# Reshaping a nanobody against a DUF2007 domain

The surface this nanobody covers spans the extended N-terminal segment of its target, neighbouring strand and loop residues, and a helical stretch bearing acidic side chains. The target is a DUF2007 domain-containing protein from the FCB group of bacteria.

Target sequence: MSYREPLVTVITATNPGLLAVIKSVLDDAEIPCITRGEGFQTLYAAGHVDVLVFESDAEQARALLKDL

Starting nanobody: QVQLVESGGGLVQAGDSLRLSCAASGLTDSISVMGWFRQAPGREREFVASIRVSSGSTYGTDSVKGRFAISRDNAKNTMYLQMNSLKPEDTAVYYCAARARISPYLSDRYWGQGTQVTVSS

Predicted structure:
């Protein structure tokens, strides 16, 4: 049985500095991620960016990111 | 396509060990991550452990850390779960899963049919 693996949100970044740290942590763990809302954050100066990973990486990603 | 077949389940007593196997076949070159999930009756399927094919890096959930070890034999396309110090709460159907990468933003997920592990007190 197979299906297209969903992308799920694991953390929301409230500023660009935090986002950069999140991307670095996930990259070190070889966890690919997609961001949603970066353009919105730039336009509104106070928005947030959702960070999504493949479902199979979500448990590990959340564990790595829990103290940010 | 990828096929996953689990084996090694059975009935054991608390404190015993078991080793589960998951043989992958078909178009296995695109598999990037393999892992184990388990589902006890009346509960949601839960993550147990995963391994990255390229690096061999592993991760296991807190409830099994120190007791279960995931590994992979690249030559045989077979993943293992060594389960030590088994407890009755480890009773579940154990499922093998694999992620096959299509592109940086697209992957497909494959599931095996499951193998029953029963731990009696």
């Amino acid at each position: 049985m197979s299906y297209r693996e969903p992308l799920v949100t694991v953390i929301t970044a409230t500023n660009p500095g935090l986002l950069a740290v999140i991307k670095s942590v996930l990259d070190d763990a070889e966890i690919p991620c997609i961001t949603r809302g970066e353009g919105f954050q730039t336009l509104y100066a106070a928005g947030h960016v959702d960070v999504l990973v493949f479902e199979s990486d979500a448990e590990q990603a959340r564990a790595l990111l829990k103290d940010l | 396509q990828v096929q996953l077949v689990e084996s090694g389940g059975g009935l054991v007593q608390a404190g015993d060990s078991l080793r589960l196997s998951c043989a992958a076949s078909g178009l296995t070159d695109s598999i990037s991550v393999m892992g184990w999930f388990r589902q006890a009756p009346g509960r949601e399927r839960e993550f147990v452990a995963s391994i990255r094919v390229s690096s061999g890096s592993t991760y296991g959930t807190d409830s099994v850390k120190g007791r279960f070890a995931i590994s992979r034999d690249n030559a045989k396309n077979t993943m293992y779960l060594q389960m030590n110090s088994l407890k009755p709460e480890d009773t579940a159907v154990y499922y093998c899963a694999a992620r096959a990468r299509i592109s940086p933003y697209l992957s497909d997920r494959y599931w095996g049919q499951g193998t029953q592990v029963t731990v009696s007190s």

The structures and binding changes described here all come from computational prediction, not from measurement. Each mutant is built on the running best, initially the starting nanobody, and compared with it. Numbering runs sequentially along each chain rather than by an antibody scheme, and residues are the nanobody's unless identified as the target's.

## 1. R99K

Can lysine stand in for arginine in the CDR3 swap R99K? Predicted binding is far weaker, and the mutant has no reliable placement. R99 lies against target E5 and F54, hydrogen-bonds to target S56 and forms a salt bridge with target D57. Lysine keeps the charge but probably cannot serve all these partners as arginine's broad, flat tip does.

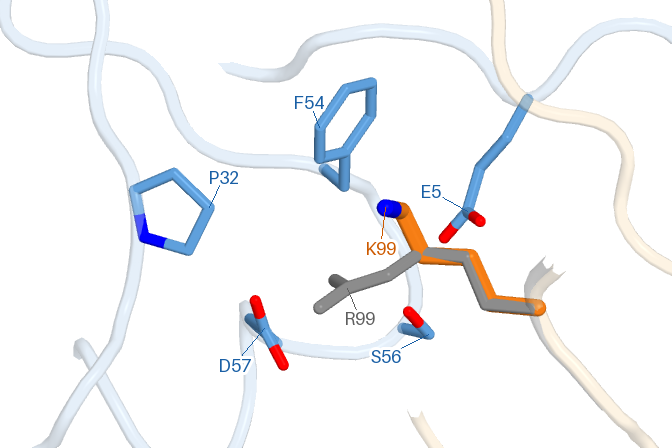
R99K is overlaid on the earlier pose near target E5, F54, S56 and D57, with the old side chain gray, the new one orange and target residues blue. Here and below, any dashes link polar atoms that lie close in one sampled model; the text follows the consensus of the predictions, so the two can differ.

## 2. I102T and S107T

What happens when I102T and S107T put two threonines into CDR3? They leave predicted binding much weaker and the pose uncertain. I102 only grazes target R4, whereas S107 pairs its backbone with that of target E5 and rests on target F54. A branched side chain may crowd position 107, though either swap could be responsible.

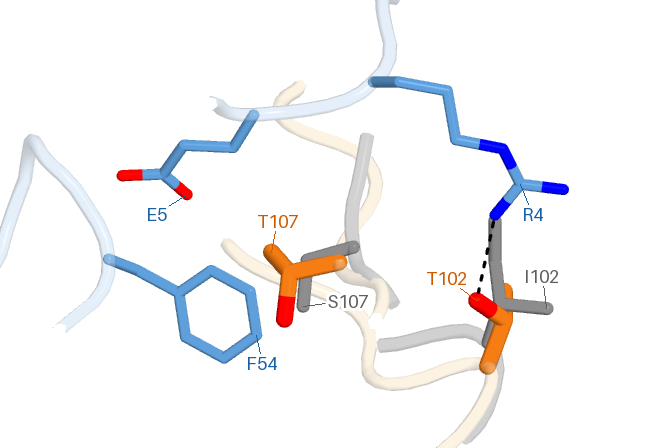
S107T and I102T are shown with target R4, E5 and F54.

## 3. R109Y

How does an aromatic ring fare late in CDR3, with R109Y? The result is far weaker predicted binding. R109 makes a backbone hydrogen bond with target Y3, lies against target Y3, E5 and S56, and pairs its charge with that glutamate. The mutant has no dependable pose, but a rigid ring may fit this space poorly.

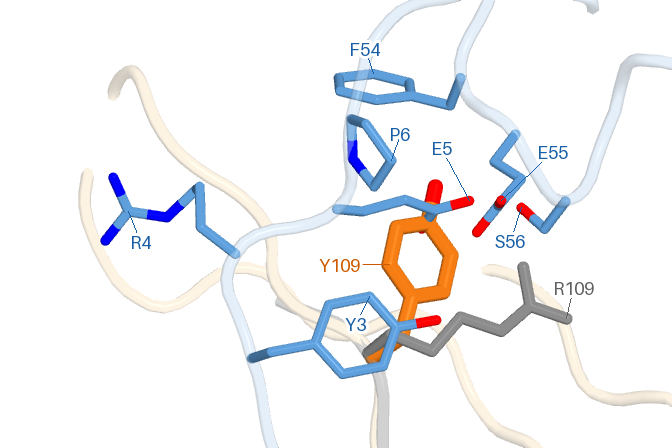
R109Y is overlaid on the earlier pose near target Y3, E5 and S56.

## 4. L106I

Does moving a methyl branch in CDR3, through L106I, matter? Predicted binding is stronger, and this mutant becomes the running best. Both side chains rest against target R4, so the contacts do not explain the gain. Isoleucine's general preference for an extended backbone may suit this stretch.

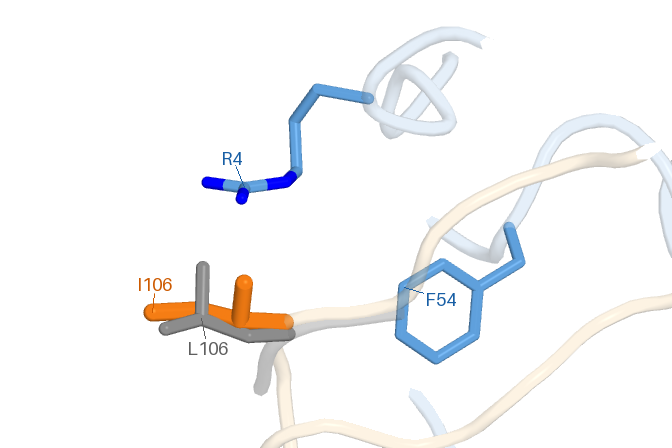
L106I is shown with target R4 and F54.

## 5. I102V, D108E and R109S

What comes of combining I102V, D108E and R109S in CDR3? Predicted binding turns far weaker, with no settled pose. Beyond the glancing contact of I102, the swaps alter two salt-bridging residues: D108, paired with target R4, and R109, paired with target E5. Glutamate may overreach and serine may cover too little surface, but their effects cannot be separated.

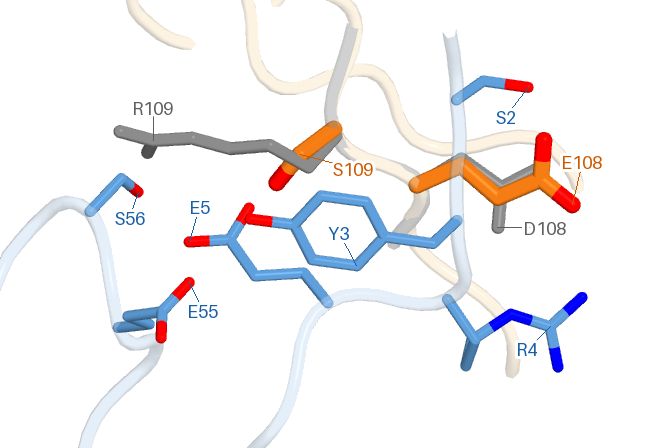
R109S and D108E are overlaid on the earlier pose near target Y3, R4, E5 and S56.

## 6. I102V and R109K

How do the conservative swaps I102V and R109K do together? This pair is predicted to bind much more weakly and cannot be placed with confidence. Lysine could in principle still pair with target E5, so keeping a positive charge at 109 is not enough here. The shorter side chain at 102, near target R4, may also contribute.

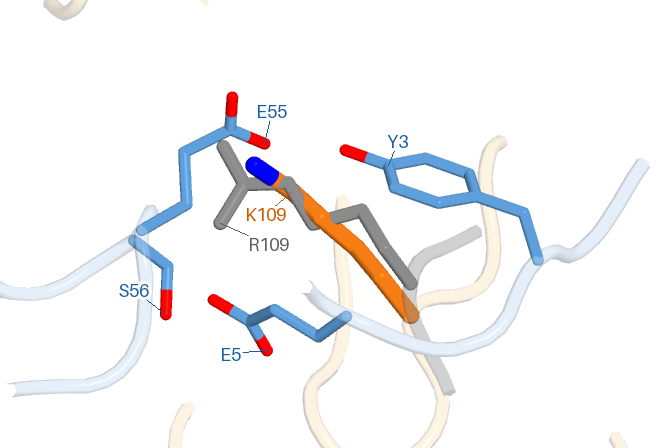
R109K is shown with target Y3, E5, E55 and S56.

## 7. R99K and R109Y

Do R99K and R109Y behave differently in combination? Predicted binding is again far weaker, and the pose is unresolved. Both arginines touch target E5 and S56, and nothing suggests that either replacement compensates for the other.

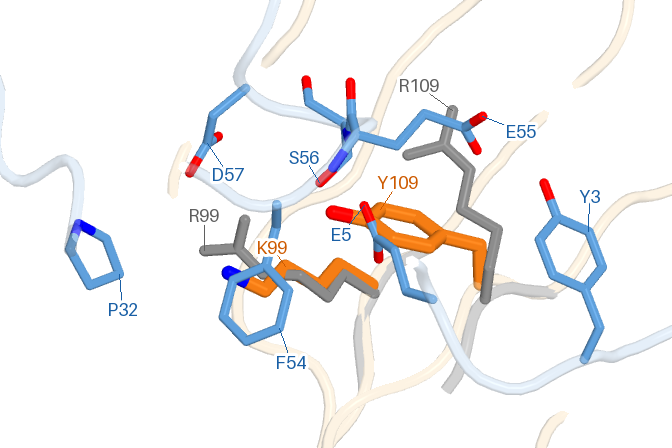
R109Y and R99K are overlaid on the earlier pose near target Y3, E5, F54, S56 and D57.

## 8. Y59F and R109L

What if Y59F in CDR2 accompanies R109L in CDR3? Stronger predicted binding follows, and both swaps join the running best. Y59 touched target E59 and Q60, while F59 touches target Q60 and A63. L109 gives up the salt bridge but keeps the backbone bond to target Y3 and the packing against target Y3, E5 and S56.

R99 now forms the salt bridge with target E5. Framework F37 reaches target S56 and D62 pairs with target K66, while R52 loses its bond to the backbone of target A29. Position 109 thus appears to need fit more than charge, though neither swap can take sole credit.

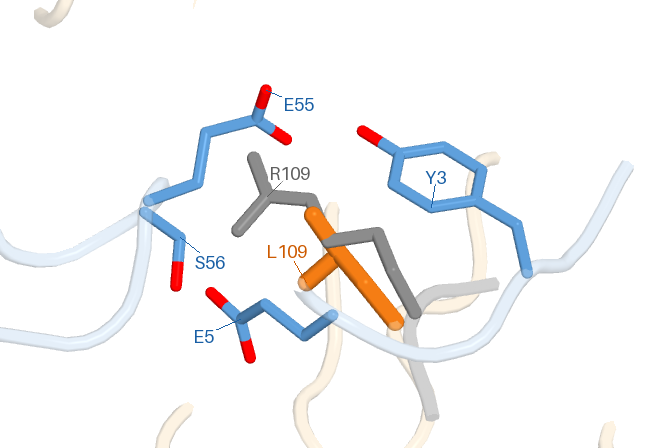
R109L is shown with target Y3, E5, E55 and S56.

## 9. I106W, L109Y and Y110Q

How does CDR3 respond to I106W, L109Y and Y110Q? Binding is predicted to be far weaker, and no clear pose emerges. I106 lay against target R4, L109 against target Y3, E5 and S56, and Y110 against target S2. Tyrosine at 109 is a plausible culprit given mutant 3, although the other swaps may add to the loss.

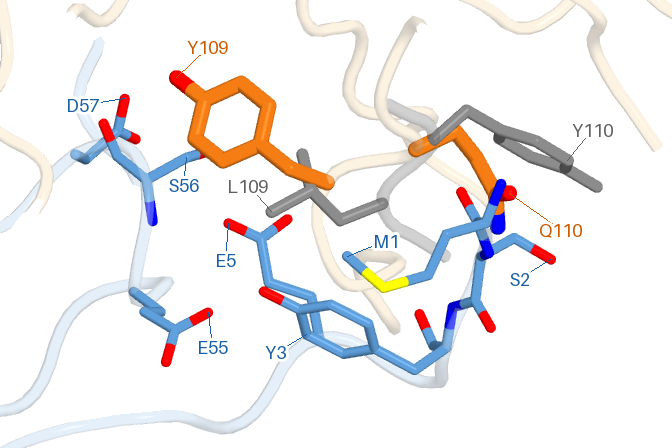
L109Y and Y110Q are overlaid on the earlier pose near target S2, Y3, E5 and S56.

## 10. Y110E

What does an acid at the end of CDR3, Y110E, do? It makes predicted binding much weaker. Glutamate still touches target S2, and F59 gains contact with target E59, but D62 loses target K66 and Y105 loses target P32. These shifts do not clearly explain so large a drop. Losing the ring, or adding negative charge against an acidic target, may be the cause.

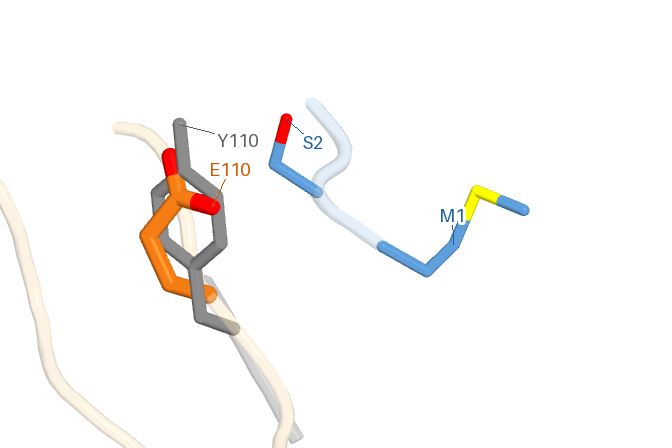
Y110E is shown with target M1 and S2.

## 11. S50V and Y105L

Where do S50V in CDR2 and Y105L in CDR3 lead? They give far weaker predicted binding and no trustworthy placement. S50 hydrogen-bonded to target Q60, which valine's side chain cannot do. Y105 covered target P32 and I34, a nonpolar patch that leucine may span less well. Either loss could matter.

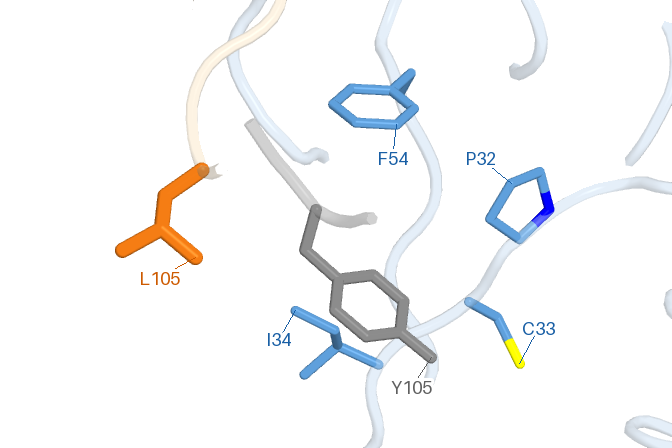
Y105L is overlaid on the earlier pose near target P32, C33, I34 and F54.

## 12. S57L, F59W and S107A

What about S57L and F59W in CDR2, with S107A in CDR3? Predicted binding is stronger, so all three carry forward. S57 only brushed target E30, whereas L57 settles against target A29 and E30. W59 keeps target Q60 and A63 and adds target E59. A107 retains the backbone bond to target E5 and the contact with target F54, so serine's hydroxyl seems dispensable.

Broader CDR2 packing may outweigh the lost contacts of D62 with target K66 and Y105 with target P32, but no swap is tested alone.

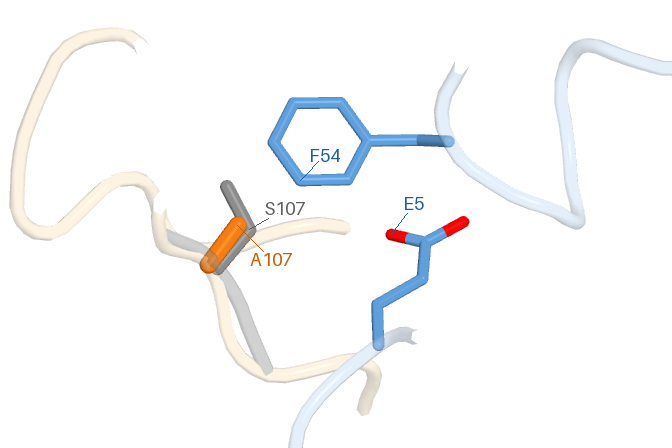
S107A is shown with target E5 and F54.

## 13. R52A and Y105T

What is the effect of smaller side chains, with R52A in CDR2 and Y105T in CDR3? Predicted binding becomes far weaker, leaving the pose in doubt. R52 lay against target E30, hydrogen-bonded to its backbone and to target Q60, and formed a salt bridge with target D57. Alanine's side chain can make none of those bonds, and threonine may also fall short of target I34, which Y105 touched.

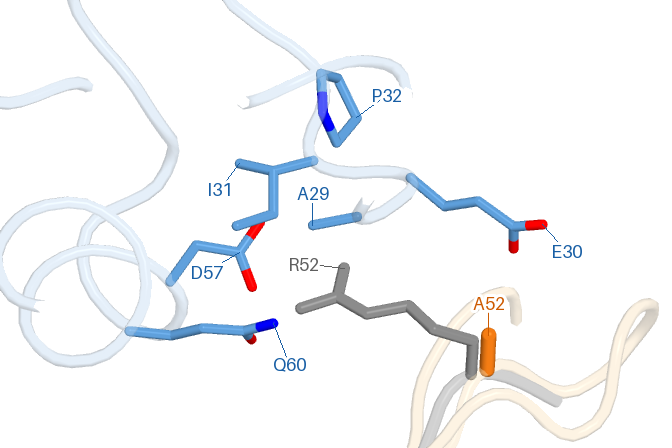
R52A is shown with target E30, P32, D57 and Q60.

## 14. T28I and R101N

Do T28I in CDR1 and R101N in CDR3 make a difference? Together they bring stronger predicted binding and enter the running best. Neither original residue touched the target consistently. I28 still does not, and N101 only skims target F54, but Y105 gains contact with target P32 and C33. The benefit may be indirect, through the way CDR3 sits, and cannot be assigned to one swap.

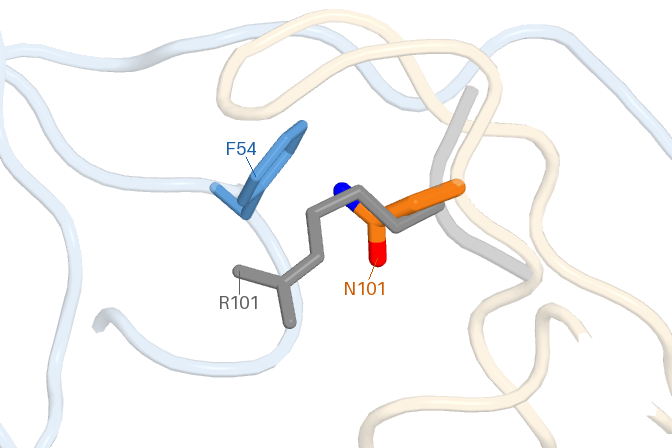
R101N is shown with target F54.

## 15. V33S

What changes when V33S adds a hydroxyl to CDR1? Predicted binding is essentially unchanged, and the running best keeps valine. V33 had no lasting contact, while serine just grazes target D57 and framework F47 gains contact with target Q60. These additions apparently count for little.

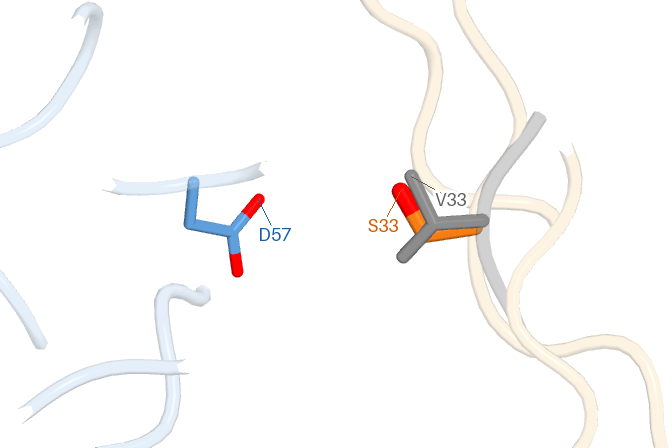
V33S is shown with target D57.

## 16. R52Y

Can tyrosine serve in CDR2, as R52Y? The mutant's predicted binding is far weaker. Y52 keeps the packing and backbone hydrogen bond at target E30, but loses the salt bridge to target D57 and the bond to target Q60. F47, Y105 and L109 also lose contact with target E59, C33 and S56, respectively. Arginine's charge and reach probably help seat the wider interface.

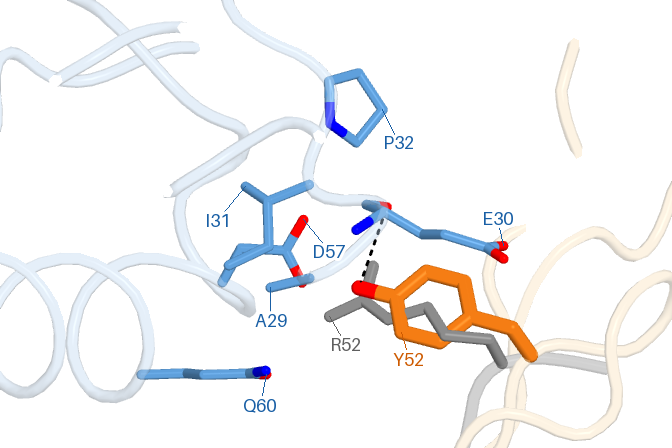
R52Y is shown with target E30, P32, D57 and Q60.

## The final design and what the target favors

The overall best is mutant 14, which carries T28I, S57L, Y59W, R101N, L106I, S107A and R109L. Its interface is modelled with confidence, and its predicted binding is far stronger than that of the starting nanobody.

Final sequence: QVQLVESGGGLVQAGDSLRLSCAASGLIDSISVMGWFRQAPGREREFVASIRVSSGLTWGTDSVKGRFAISRDNAKNTMYLQMNSLKPEDTAVYYCAARANISPYIADLYWGQGTQVTVSS

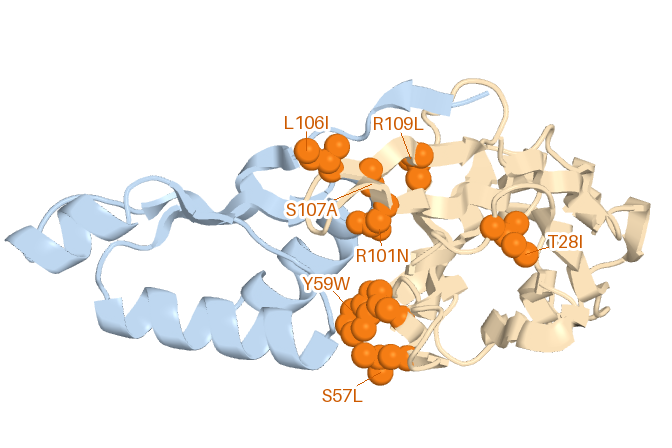
The final complex shows the target in pale blue and the nanobody in pale orange, with side chains that differ from the start as orange spheres.

The predictions favor a binder that runs alongside the target's N-terminal strand, with positions 107, 109 and 111 bonding backbone to backbone with target E5, Y3 and M1. Isoleucine suits 106, a small residue suits 107 and leucine suits 109, while D108 pairs with target R4 and Y110 covers target S2.

They also favor arginines at 52 and 99, which converge on target D57 while bonding to nearby groups. Around this charged centre, the best design packs large side chains: L57 on target A29 and E30, W59 on target Q60 and L64, and Y105 on target P32, C33 and I34.

The clearest things to avoid, each predicted to weaken binding greatly on its own, are lysine at 99, tyrosine at 52 or 109, and glutamate at 110. Shrinking Y105 or branching position 107 also looks unfavorable, though that evidence comes only from combined swaps.